# Binder edits on Arp2/3 complex subunit 5: which side chains suit its surface

The target is actin-related protein 2/3 complex subunit 5 from Agaricomycotina, and the binder is an 86-residue minibinder. All structures and binding effects described here are computed estimates, not measurements, and only experiments could confirm them.

Target sequence: MSDYAFRKIDIDALDEDVLLPSDLYDPDPRGPDGVLEDAKRRSSEVRGLVSRGDVTGALNTILTDPPYGDGVDEAKNLTTSSLLLILNSTRSADIPNLIKNLDQVQQDRLMAYLYKGMAALGQGGEVSGSVLLTWHEKLTEAAGVGCIVRVMTDRKTL

Starting binder: SPRDELLEFLVGIIARFLDHYGDEFNMTDEQREKVKRLKAEADADLAEEMLELADDILEANAGKKDSPYYKFLDMHRDMLAEALNQ

## 1. F17L/Y69K/F72L/H76F

This variant changed four binder residues at once. F17 on helix 1 and Y69 on helix 4 both packed against the target's L133. F72, also on helix 4, covered the target's M118, L133 and H136, while H76 hydrogen-bonded to the target's Y115. The edits put leucine at 17 and 72, lysine at 69 and phenylalanine at 76.

The variant was expected to be a weaker binder than the starting design, which remained the parent. Its modelled pose was too uncertain to read new contacts from. The set removed three aromatic rings from a largely nonpolar area and added a charge, which may have hurt, but the loss can't be assigned to any one edit.

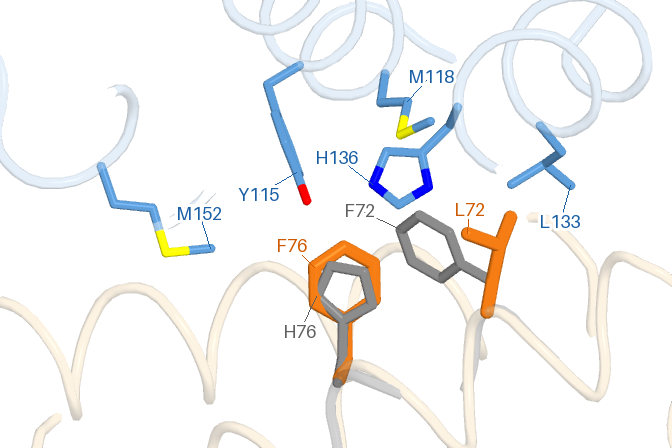
Close-up of F72L and H76F, with the variant laid onto the earlier design's pose: old side chains gray, new ones orange, and the target's Y115, M118, L133, H136 and M152 blue. In every panel, a dashed line is a polar contact in that particular model; the text counts only contacts that most of the models share.

## 2. F9Y

F9 sits near the start of the binder's helix 1, where it packed against the target's Y115 and M152. Tyrosine keeps the ring and adds a hydroxyl group.

The edit was predicted to be harmless, with no real change in binding, and the parent stayed as it was. Y9 still packed on the target's M152 but no longer on Y115, which the binder's H76 now packed against instead. Keeping an aromatic ring at position 9 probably preserved most of what mattered.

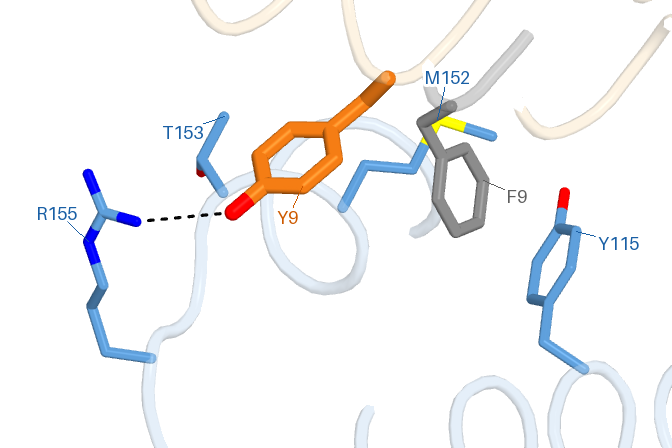
Close-up of F9Y, with the target's Y115, M152, T153 and R155.

## 3. R16P

R16 lies midway along the binder's helix 1 and made only marginal contact with the target's A119. The edit swapped a long, charged side chain for a compact, nonpolar one. Proline is often a risk inside a helix, because it can disrupt the helical hydrogen bonding.

This variant was expected to be a much stronger binder, and it became the new parent. P16 lightly touched the target's M118 as well as A119, and the binder's H76 gained packing on the target's Y115. A small nonpolar residue plausibly suits this patch better than a charged one, though such slight contacts don't account for so large a gain.

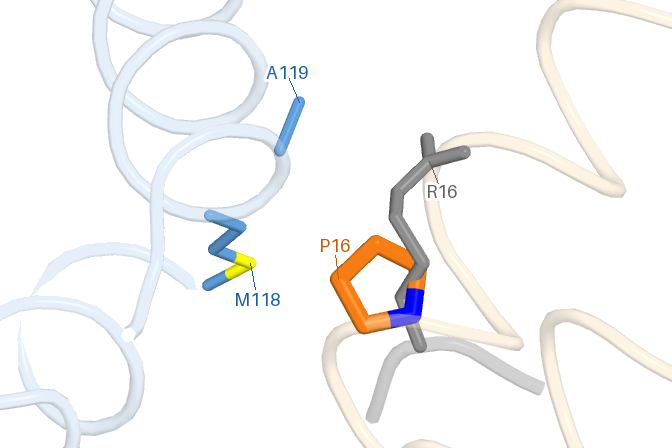
Close-up of R16P, with the target's M118 and A119.

## 4. I13V/P16V/Y21F/M75A

Three of these edits were on the binder's helix 1. I13 packed on the target's Y115, and P16 grazed the target's M118 and A119. Y21 packed on the target's L121 and G129, and its side chain hydrogen-bonded to the backbone of G129 and S130. The fourth, M75 on helix 4, lightly touched the target's H136, T140 and I148.

Together the edits were predicted to be very harmful, so none was kept. V13 and V16 held the same contacts as before. F21 lost the hydrogen bonds but added packing on the target's L133. A75 reached nothing steadily, and H76 came away from the target's Y115, while M79 gained contact with V145. The shortened side chain at 75 may have contributed, but the variant doesn't separate the four effects.

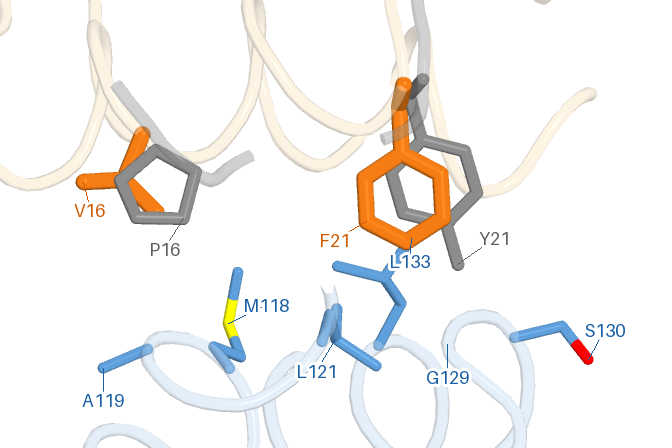
Close-up of Y21F and P16V, with the target's M118, A119, L121, G129, S130 and L133.

## 5. M79V

M79, on the binder's helix 4, packed against the target's I148 and M152. Valine is also nonpolar, but shorter.

Binding was predicted to be about the same, so the edit was harmless but not carried forward. V79 only brushed the target's M152, while the binder's M75 picked up packing on I148. That neighboring contact may have made up for the shorter side chain.

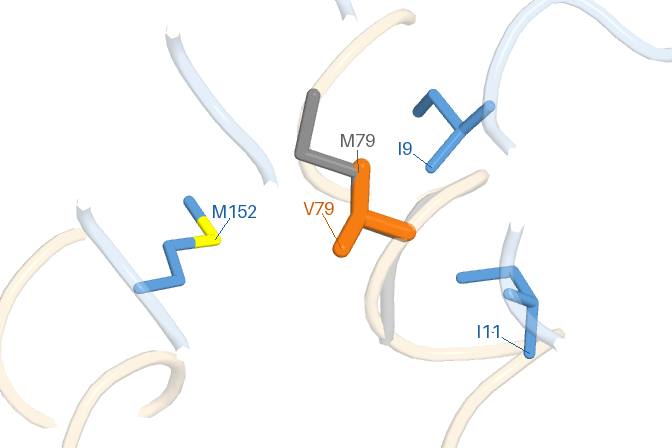
Close-up of M79V, with the old binder laid onto the new pose and the target's I9, I11 and M152.

## 6. Y69I

Y69 sits on the binder's helix 4 and packed on the target's L133. Isoleucine removes the ring and the hydroxyl, leaving a smaller, purely nonpolar side chain.

The edit was predicted to be very helpful, and the variant, carrying both P16 and I69, became the parent. Yet the visible contacts shrank: I69 touched the target's L133 only lightly, and Y21 lost both its packing on G129 and its hydrogen bond to that residue's backbone. The contacts therefore don't explain the gain.

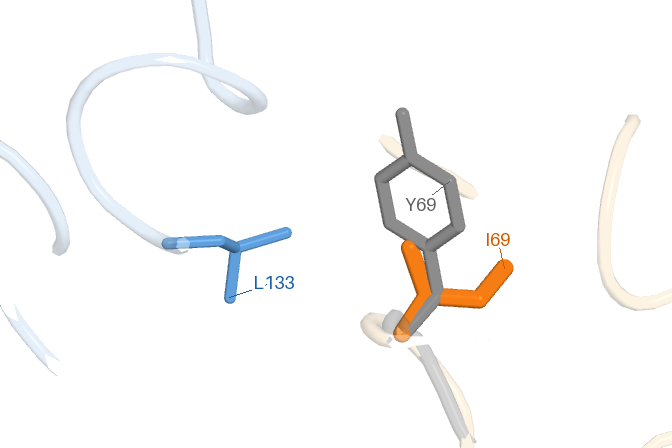
Close-up of Y69I, with the old binder laid onto the new pose and the target's L133.

## 7. H20T

H20, toward the end of the binder's helix 1, packed on the target's L121. Threonine is smaller and has no ring, though it remains polar.

This variant was expected to be a much weaker binder, and the parent was unchanged. T20 still packed on the target's L121, so the contact list alone doesn't show what went wrong. Losing the size and aromatic character of histidine is one possible cause.

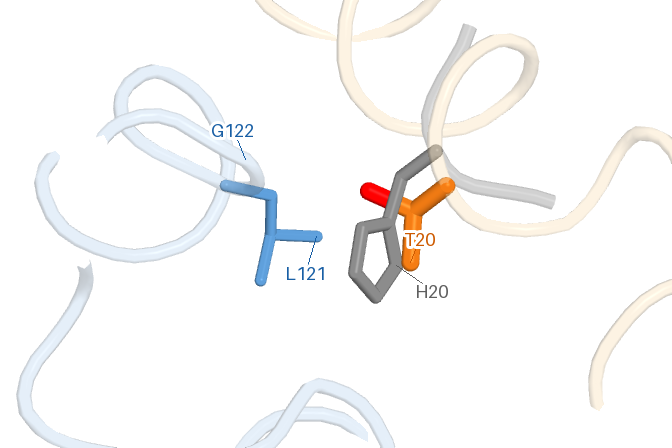
Close-up of H20T, with the target's L121 and G122.

## 8. I13G

I13, on the binder's helix 1, packed on the target's Y115. Glycine takes the side chain away altogether.

The edit was predicted to be harmful, and I13 stayed in the parent. G13 made no steady contact with the target. The likely reason is simple: nothing was left at this position to pack against the target's Y115.

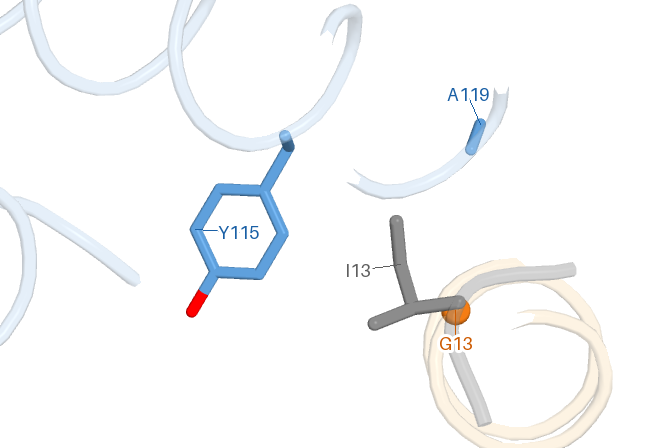
Close-up of I13G, with the target's Y115 and A119.

## 9. Y21F

Y21, near the end of the binder's helix 1, packed on the target's L133 in the current parent. This edit removes only the hydroxyl group.

It was predicted to be harmless, leaving binding about level, and the parent kept its tyrosine. F21 packed on the target's G129 instead of L133. Around it, I13 gained the target's A119, P68 gained L133, and the side chain of K39 hydrogen-bonded to the backbone of L121, while F17 lost L133. The ring seems to matter more here than the hydroxyl.

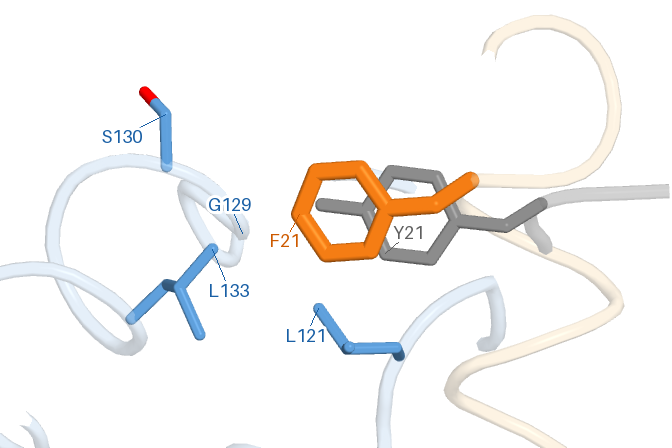
Close-up of Y21F, with the target's L121, G129, S130 and L133.

## 10. F17M/Y21F/M79L/L84I

This variant combined Y21F with three other edits. On the binder's helix 1, F17 and Y21 both packed on the target's L133. On helix 4, M79 packed on the target's I148 and M152, while L84 made no steady contact. All four replacements are nonpolar.

The set was expected to be a stronger binder, and all four edits passed into the new parent. M17 packed on the target's M118 and L133, and F21 on G129, S130 and L133. L79 kept only M152, and I84 still touched nothing. I13 also reached the target's M118 and A119, and H20 reached G129. Y21F alone had been neutral in the same parent, so the gain probably needed at least one of the other edits, but which one is unknown.

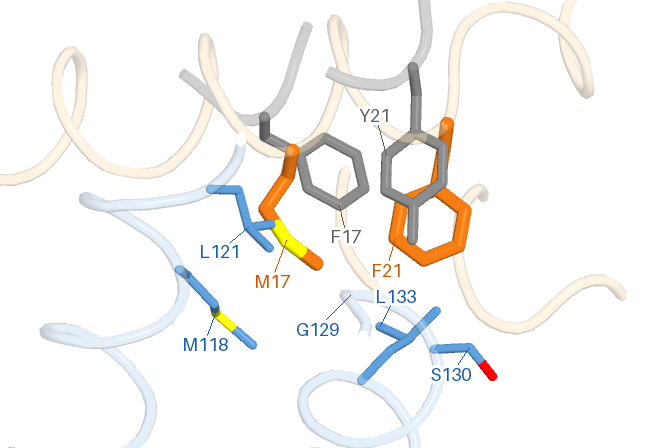
Close-up of Y21F and F17M, with the target's M118, L121, G129, S130 and L133.

## 11. I13T

In this parent, the binder's I13 packed on the target's Y115, M118 and A119. Threonine is similarly branched but slightly smaller and more polar.

The edit was predicted to be harmless, with binding about the same, and I13 was retained. T13 held on to the target's Y115 but lost M118 and A119. Having a side chain that still packs on Y115 may be enough at this position.

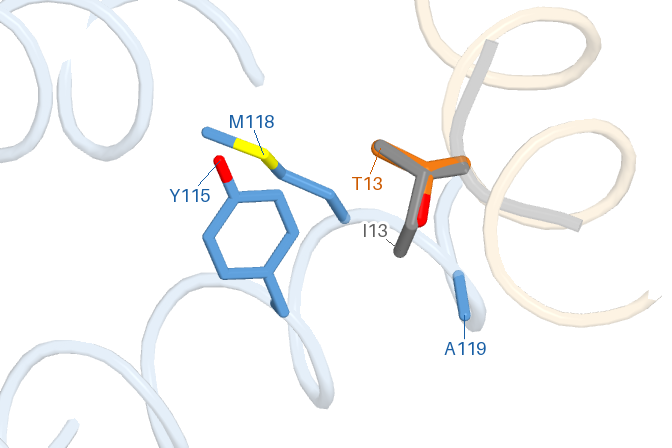
Close-up of I13T, with the target's Y115, M118 and A119.

## 12. I14M

I14, next along the binder's helix 1, had no steady contact with the target. Methionine is a longer, more flexible nonpolar side chain.

No meaningful change in binding was predicted, and the parent stood. M14 didn't touch the target either. Nearby, M17 gained the target's L121, while I13 lost M118 and A119. With no direct contact before or after, position 14 probably had little to offer or to lose.

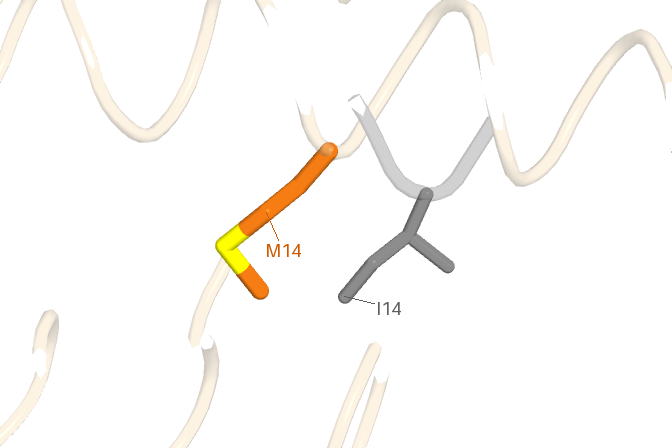
Close-up of I14M, with no target residue close enough to be drawn.

## 13. P16I/F21E/F72M/L79K

On the binder's helix 1, P16 packed on the target's A119, and F21 on G129, S130 and L133. On helix 4, F72 packed on the target's M118, L133 and H136, and L79 on M152. The edits brought in isoleucine, glutamate, methionine and lysine, respectively.

The variant was expected to be a much weaker binder, and nothing was carried forward. Its pose couldn't be modelled with confidence, so the new contacts are unknown. Placing charges at 21 and 79, where nonpolar side chains had packed, is a likely problem, but the four effects can't be separated.

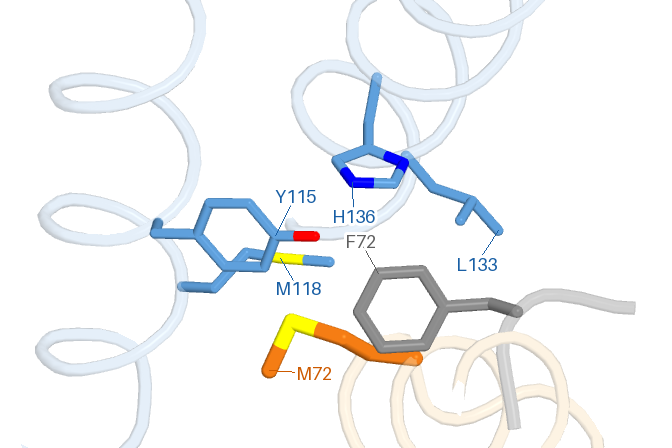
Close-up of F72M, with the target's Y115, M118, L133 and H136.

## 14. F72I

F72, on the binder's helix 4, packed on the target's M118, L133 and H136. Isoleucine stays nonpolar but gives up the aromatic ring.

This single edit was predicted to be very harmful, and F72 was kept. I72 still packed on the same three target residues, but M17 lost M118 and L133, and H20 lost G129. The missing ring may have weakened the packing around it.

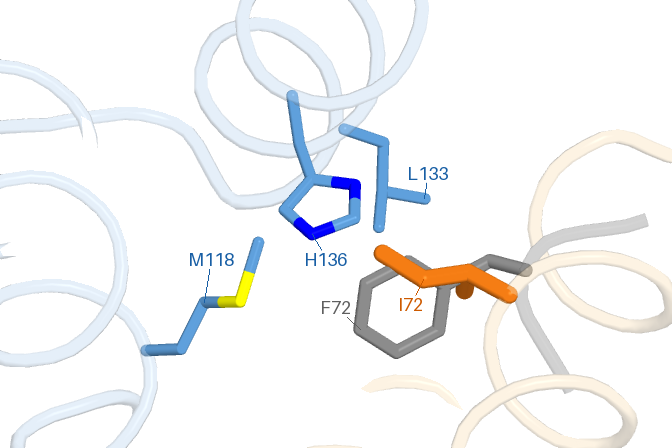
Close-up of F72I, with the target's M118, L133 and H136.

## 15. F72L

The same F72, with the same three target contacts, was replaced here by leucine, which is also nonpolar and has no ring.

The variant was expected to be a weaker binder, and the parent stayed in place. L72 kept the target's L133 and H136 but lost M118, and M17 lost L133. As with isoleucine, the likely cost was the aromatic ring.

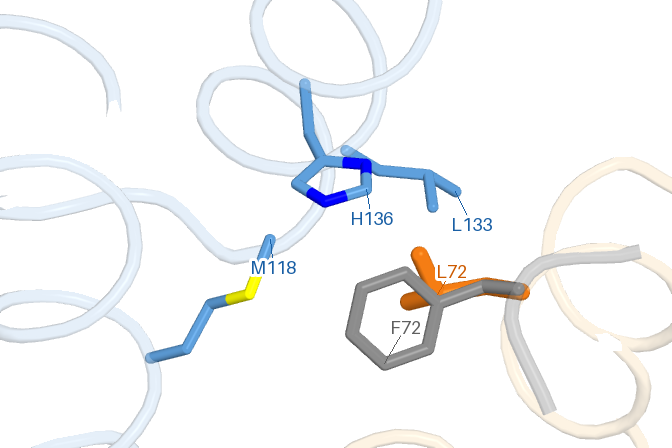
Close-up of F72L, with the target's M118, L133 and H136.

## The overall best

The best design was the tenth variant, which carries R16P, F17M, Y21F, Y69I, M79L and L84I relative to the start. It was expected to be a much stronger binder than the starting design.

Final binder: SPRDELLEFLVGIIAPMLDHFGDEFNMTDEQREKVKRLKAEADADLAEEMLELADDILEANAGKKDSPIYKFLDMHRDLLAEAINQ

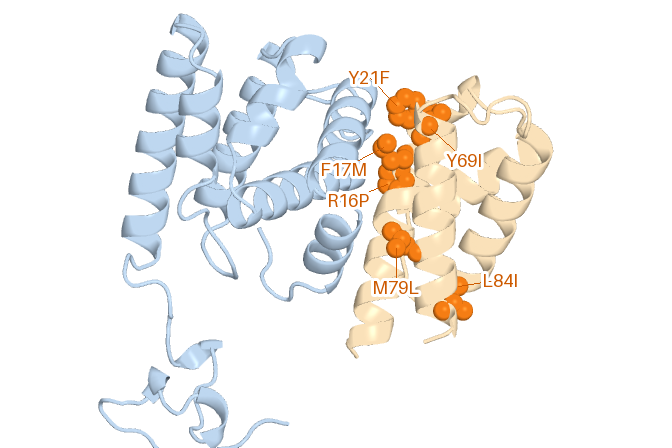
The whole final complex, with the target in pale blue, the binder in pale orange, and the side chains that differ from the start as orange spheres.

## What this target wants from a binder

The predictions favor a mostly nonpolar face built from the binder's helices 1 and 4. The clearest requirement is phenylalanine at 72, against the target's M118, L133 and H136: isoleucine and leucine were each predicted to be harmful there, even though they are nonpolar too. Histidine at 20, beside the target's L121, also looks worth keeping, since threonine was a poor substitute.

Position 13 needs a side chain that can pack on the target's Y115. Isoleucine and threonine were predicted to do about equally well, while glycine did worse. Positions 9 and 21 tolerated either phenylalanine or tyrosine, which points to a ring at both. At 16, compact proline was strongly favored over arginine, and at 69 isoleucine over tyrosine, although the contacts explain neither gain well.

Other lessons are less certain. Methionine or valine served at 79, and leucine there, like methionine at 17, was part of a successful set. Alanine at 75 and phenylalanine at 76 appeared only in losing sets, so keeping M75 and H76 is the cautious choice. Position 14 seems free to vary.

The main things to avoid are trimming F72 or H20, emptying position 13, and, more tentatively, placing charges at 21, 69 or 79, where they were tried only alongside other edits.